The target is an acetyltransferase (GNAT) family protein from Actinomycetes.

Target sequence: MEEIVTQLEMTAAGQLNPAPVVDGVTLRVTGPGPEIERLHVRIGTPHAWPSASRSAEDWAKWLSEPRRYRLIEYRGEIAGAADFEEQPGNTVEITTFGLLPEFVGKGLGGYALTLVVADAWALPGTKRVWLHTSTLDHPNALPNYLRRGFRGFSRPA

Starting minibinder: KESEDEDEDEDEDSEEGKFERIMRKLQRQVMFLEQAMARFEEAIESGDGEESEEEIEDLMAEVMADMEQLIYILQQLIKLLQ

The two are predicted to dock like this:
């Protein structure tokens, strides 16, 4: 099956359908740095993320784009990562969301995504949150985004 | 060109365009840092000191993250000016 990329958006904060709370799942604010690169590699290698094989030069360019970084923690351990980028038009792109392999399949993703999307909406002035996901991502990724209230969008005619 | 949003390639091809783009990122990042510092200072001055310890720690982390982001932008500026 060829890779298919799906683009999803949420256009009002009230569209967020929160997952049930999972005790012990939290977000921690962090910045760009070597740990972000290492997390992209560990999370993304099973899913062929471009960042998992990104050159040092391209990493420098990627990290120079202003982004917000969150560590996803489960009971005090780093379980995953997310980052998002503010864009023109009061738009926020979630540029990264994923769990480390040892934390996949434990029921954390719905609530972790809820927290990340809530943080994106909390940025001042946000009117739209969007992302794209690939069929190479975890099979539950697209269902999770849809369950949280993301919907597909088309380029206007 | 297929899309009106694909002007990035033209900007990336000119030295003046690259410089202007980096300077806009730098200006925005300085603004983010100033806002984060203001929120941190306000939280320090609040009357809810004990309940706000976690909030103050989070706000300090945001200030540190904005400083780290600024460093990466400055490194790109230095590389461009070489």
């Amino acid at each position: 099956m060829e890779e298919i990329v799906t683009q999803l958006e949420m256009t009002a904060a009230g569209q967020l359908n929160p997952a049930p709370v999972v005790d012990g799942v939290t977000l921690r604010v962090t910045g760009p740095g070597p740990e972000i690169e290492r997390l992209h590699v560990r999370i993304g290698t099973p899913h062929a993320w471009p960042s998992a094989s990104r050159s040092a030069e391209d990493w420098a360019k990627w990290l120079s784009e202003p982004r917000r970084y969150r560590l996803i923690e489960y009971r005090g351990e780093i379980a995953g990562a997310a980052d998002f980028e503010e864009q023109p038009g009061n738009t926020v792109e979630i540029t990264t969301f994923g769990l480390l392999p040892e934390f996949v399949g434990k029921g954390l993703g719905g609530y972790a995504l809820t927290l990340v999307v809530a943080d994106a909406w909390a940025l001042p002035g946000t009117k739209r949150v969007w992302l794209h996901t690939s069929t190479l991502d975890h099979p539950n990724a697209l269902p999770n985004y849809l369950r949280r209230g993301f919907r597909g969008f088309s380029r206007p005619a | 060109k297929e899309s009106e949003d694909e002007d990035e390639d033209e900007d990336e091809d000119s030295e003046e365009g690259k410089f202007e783009r980096i300077m806009r990122k730098l200006q925005r990042q300085v603004m983010f840092l100033e806002q984060a510092m203001a929120r941190f200072e306000e939280a320090i001055e609040s009357g809810d000191g004990e309940e706000s310890e976690e909030e103050i720690e989070d706000l300090m982390a945001e200030v540190m993250a904005d400083m780290e982001q600024l460093i990466y932008i400055l490194q790109q500026l230095i590389k461009l000016l070489q």

Every structure and every effect on binding described here comes from computation, not experiment.

The first mutant changes the binder from I to L at position 73 and Q to S at position 76, both in helix 2. I73 rests on target S64, and Q76 on target K61 and S64. The mutant is predicted to fall far below the parent, the best design so far. It has no reliable placement on the target, so neither substitution can be singled out.

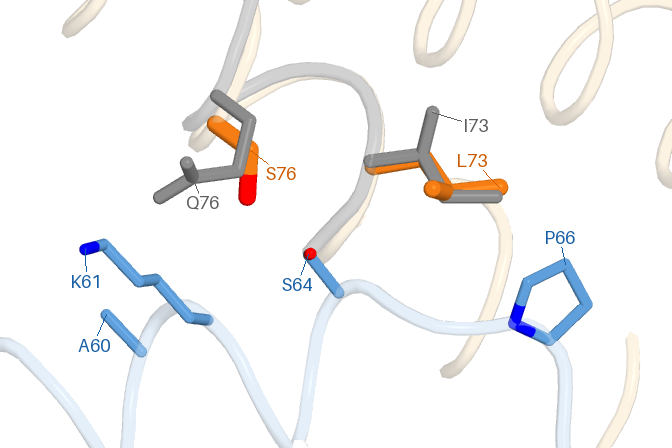
I to L at position 73 and Q to S at position 76, with old side chains gray, new ones orange, and target A60, K61, S64 and P66 blue. Throughout, dashed lines are the polar contacts of just the one model drawn; the text goes by what most predictions agree on, which may be fewer bonds.

Next come R to I at position 21, in helix 1, and Y to I at position 72, in helix 2. R21 forms a salt bridge with target E65, while Y72 lies against target P32, G33 and L63. Modelling suggests poorer binding. Binder I21 has no steady partner, and I72 touches target P32 and S64. Losing the charge pair or the aromatic ring may be responsible.

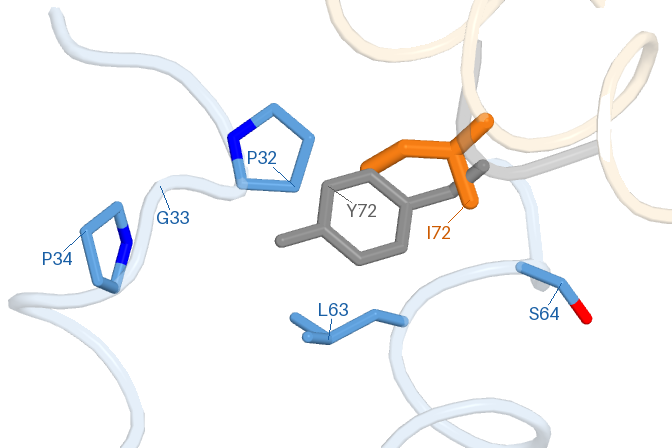
Y to I at position 72, near target P32, G33, L63 and S64.

A to V at position 65 is paired with Q to M at position 76. A65, in helix 2, grazes target V29 through P32, and Q76 meets target K61 and S64. What the pair does, basically, is sharply reduce predicted binding. The binding mode is uncertain, but branched valine may crowd the target loop.

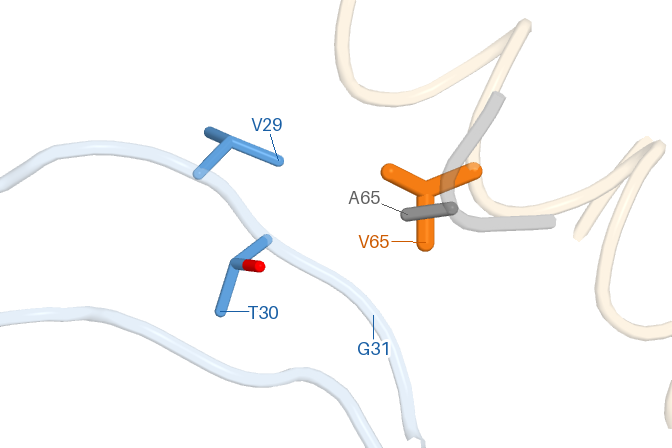
A to V at position 65, beside target V29, T30 and G31.

Another mutant combines E to V at position 62 with Q to M at position 76, replacing helix 2 residues that touch target V29 and target K61 and S64, respectively. It is predicted to underperform the parent badly, with no dependable bound structure. Every mutant lacking binder Q76 fares this way, though that position never changes alone.

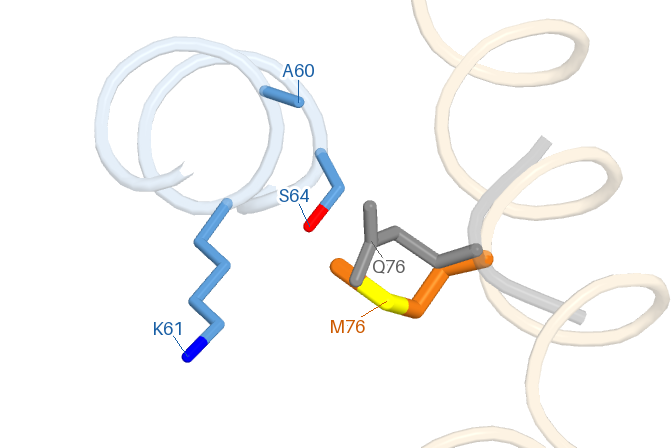
Q to M at position 76, near target A60, K61 and S64.

E to D at position 62 and I to V at position 73 shorten the side chains contacting target V29 and S64. The calculation suggests much poorer binding. No clear arrangement emerges, so reach may matter even when chemistry is conserved.

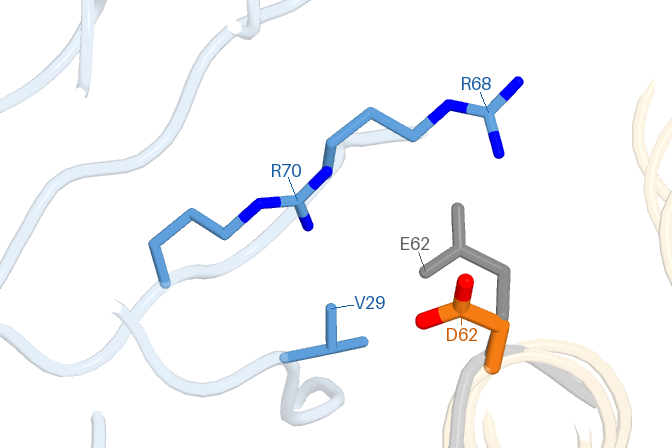
E to D at position 62, overlaid on the parent's pose near target V29, R68 and R70.

Q to E at position 29, in helix 1, accompanies E to L at position 62. Q29 brushes target P66, and E62 meets target V29. The predicted effect is a steep drop in binding. The mutant cannot be placed reliably; one possible cost is removing an acid near target R68 and R70.

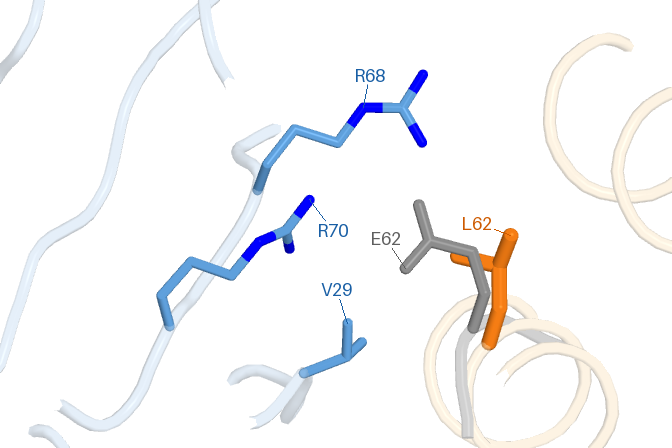
E to L at position 62, overlaid on the parent's pose near target V29, R68 and R70.

F to M at position 32 and Y to F at position 72 alter both helices. F32 leans on target E86, and Y72 on target P32, G33 and L63. This mutant is predicted to outperform the parent and replaces it. Binder M32 lies against target P66 and R68, with a backbone hydrogen bond to the latter, while F72 covers target A60, L63 and S64. Binder R28 and Q29 also settle on target P66, and binder R39 on target P124. Flexible methionine and a ring without a hydroxyl may fit these surfaces better, though their contributions cannot be separated.

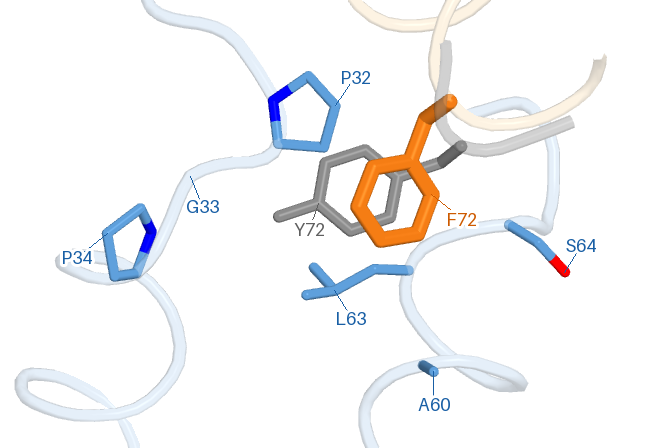
Y to F at position 72, among target P32, G33, A60, L63 and S64.

M to V at position 32 comes with A to K at position 65. M32 contacts target P66 and R68, and A65 skims target V29 through P32. Modelling suggests far weaker binding, without a trustworthy complex. Valine may lack methionine's reach, or lysine may lack room.

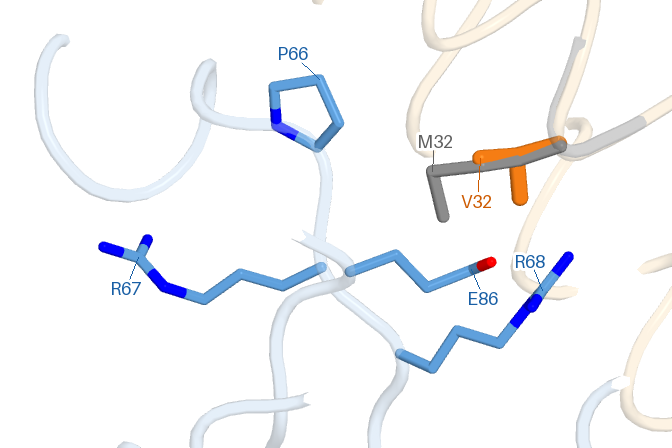
M to V at position 32, overlaid on the parent's pose near target P66, R67, R68 and E86.

A to Y at position 65 joins Q to D at position 69. A65 sits near target V29 through P32, while Q69 touches target P32 and P66 and hydrogen-bonds to the target backbone at L63 and R67. What this does is greatly reduce predicted binding. The placement is unresolved, but tyrosine may be too bulky, and aspartate cannot donate glutamine's hydrogen bonds.

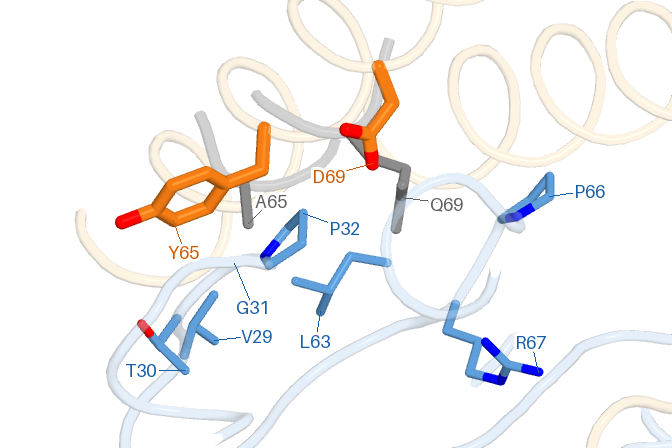
A to Y at position 65 and Q to D at position 69, near target V29 through P32, L63, P66 and R67.

Helix 1 next receives R to K at position 28 and S to K at position 46. R28 pairs with target E65 and touches target P66, whereas S46 has no lasting contact. The mutant is predicted to beat the parent, and both substitutions carry forward. Binder K28 stays on target P66 and hydrogen-bonds to the backbone of target E86. Binder K46 finds no steady partner, so the new bond is a plausible but unisolated cause.

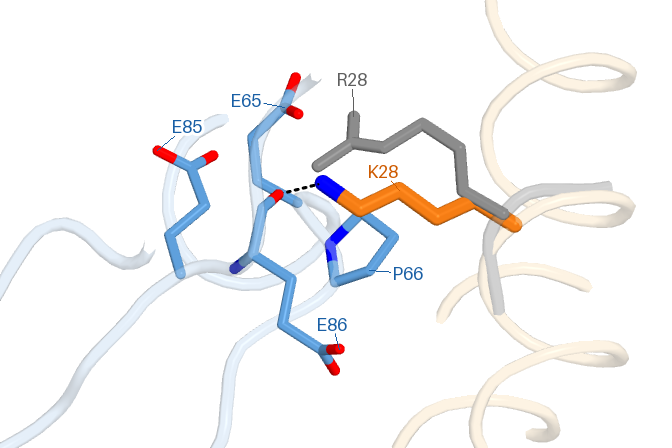
R to K at position 28, near target E65, P66, E85 and E86.

K to F at position 25 and Q to H at position 35 also lie in helix 1. K25 hydrogen-bonds to target S64, pairs with target E65 and touches target P66; Q35 hydrogen-bonds to target R68 and touches target P124. The calculation suggests much weaker binding and leaves the pose unsettled. Rings may be poor replacements for these flexible polar side chains.

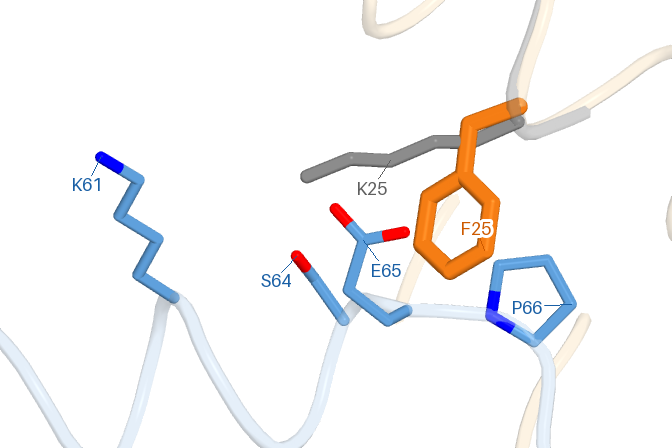
K to F at position 25, overlaid on the parent's pose near target K61, S64, E65 and P66.

A to L at position 61 is combined with Q to M at position 69. A61 rests on target V29, and Q69 engages target P32, P66 and the L63 backbone. The expected effect, basically, is reduced binding. The binder shifts, leaving its L61 only grazing target V29 and its M69 touching just target P32. Extra bulk or the lost backbone hydrogen bond could explain this.

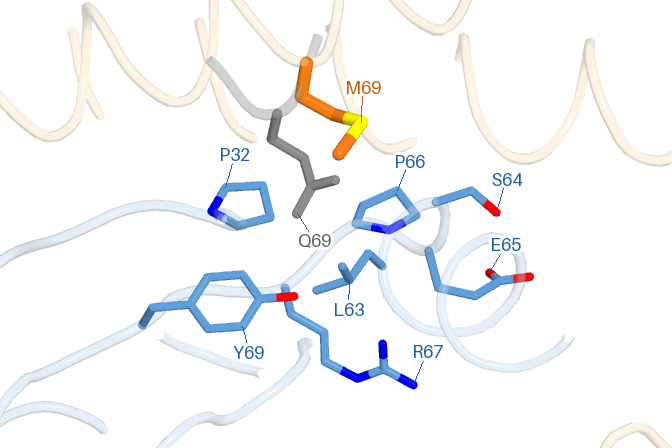
Q to M at position 69, near target P32, L63, P66 and R67.

R to Y at position 39 and A to S at position 65 replace a helix 1 contact with target P124 and a light touch on target V29 through P32. The mutant is predicted to trail the parent by far. Binder Y39 still meets target P124, and S65 hydrogen-bonds to the target T30 backbone, but binder Q35 loses its bond to target R68. These modest changes do not readily explain so large a drop.

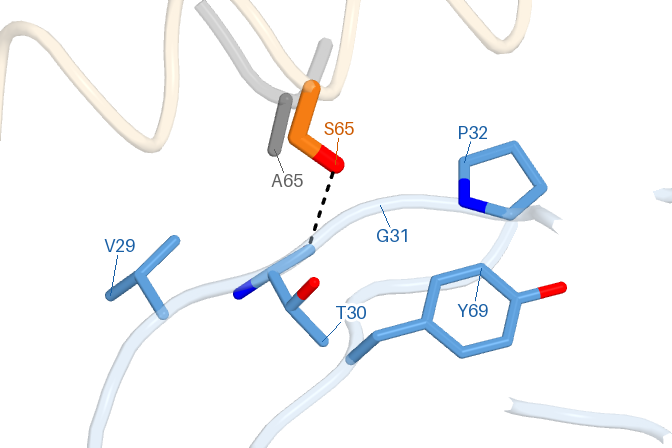
A to S at position 65, beside target V29 through P32 and Y69.

A to S at position 61 and E to A at position 62 change neighbours resting on target V29. In this parent, E62 also forms salt bridges with target R68 and R70. Modelling suggests far poorer binding. Binder S61 keeps its contact, but A62 scarcely reaches target V29, and binder M32 loses its backbone hydrogen bond. The missing salt bridges are a likely cause; the earlier aspartate mutant hints that length matters alongside charge.

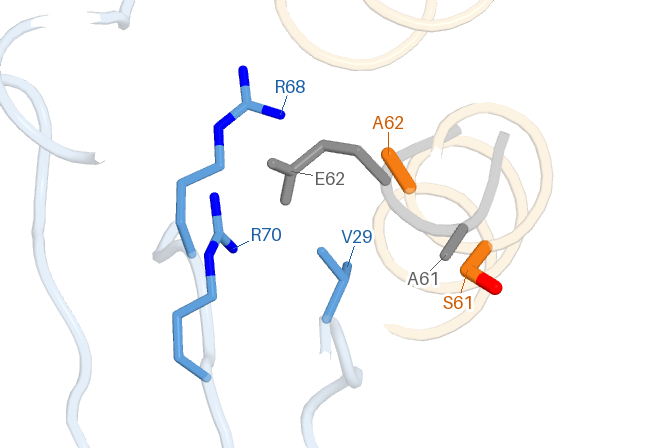
A to S at position 61 and E to A at position 62, near target V29, R68 and R70.

In helix 1, I to L at position 22 accompanies Q to S at position 29. I22 has no steady partner, and Q29 lies on target P66. What the pair does is boost predicted binding, making this the parent. Binder L22 brushes target S64, and S29 stays on target P66. Far along the chain, binder K1 gains contacts with target F97, H132 and T133. These may account for the gain, though their link to the substitutions is unclear.

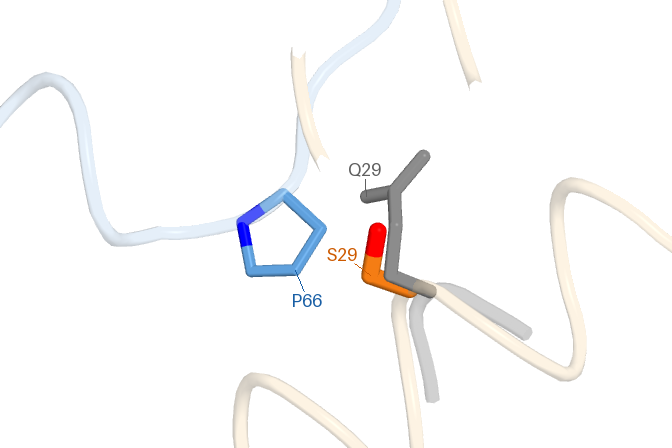
Q to S at position 29, beside target P66.

E to P at position 2, in the N-terminal loop, comes with M to N at position 32. E2 engages target H40, W49 and S51 and pairs with target R54, while M32 spans target P66 through R68. The mutant is predicted to underperform the parent. Binder P2 makes no stable contact, N32 touches only target R68, and binder K1 loses its recent contacts. Proline may release the tail, and shorter, polar asparagine may pack less well.

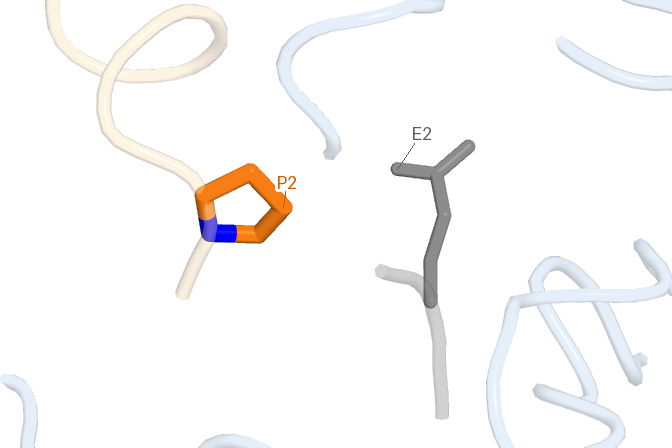
E to P at position 2, with the parent overlaid on the mutant's pose and no target residue close enough to draw.

D to E at position 66 and F to L at position 72 both fall in helix 2. D66 pairs with target R68, and F72 covers target A60, L63 and S64. The calculation suggests weaker binding. Binder E66 keeps the salt bridge, but the pose shifts and binder L72 moves to target P32. As with isoleucine earlier, a branched side chain may be a poor substitute for the ring.

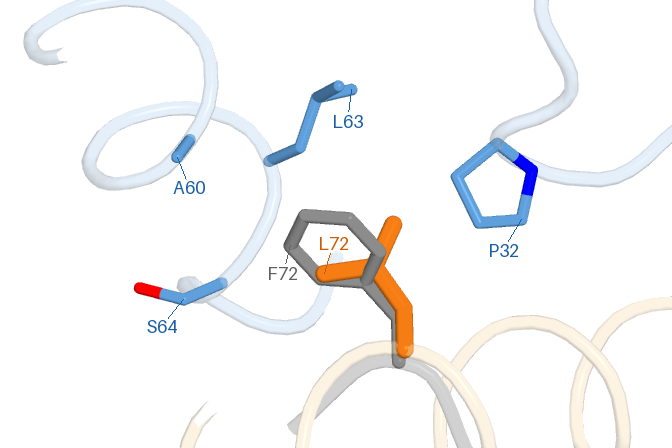
F to L at position 72, near target P32, A60, L63 and S64.

The best design carries L22, K28, S29, M32, K46 and F72. It is predicted to bind far better than the starting design, with a confidently modelled interface.

Final minibinder: KESEDEDEDEDEDSEEGKFERLMRKLQKSVMMLEQAMARFEEAIEKGDGEESEEEIEDLMAEVMADMEQLIFILQQLIKLLQ

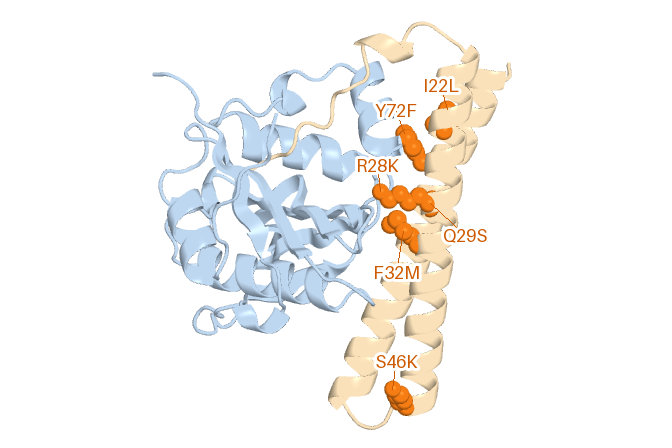
The final complex, with the target pale blue, the binder pale orange, and side chains that differ from the start as orange spheres.

The predictions favor a binder whose helices both engage the target stretch from A60 to R70, although paired substitutions make each preference an inference. On helix 1, they favor lysines at positions 25 and 28 near target E65 and P66, a small serine at 29, flexible methionine at 32 along target P66 through R68, and glutamine at 35 to bond with target R68. On helix 2, they favor glutamate at 62 and an acid at 66 facing the target arginines, glutamine at 69 for backbone hydrogen bonds, and phenylalanine at 72, with binder I73 and Q76 retained. Binder K1 and E2 appear to add a separate anchor. The changes to avoid are enlarging the alanines at 61 and 65, shortening or neutralizing position 62, removing the ring at 72, shortening position 32, and putting proline at position 2.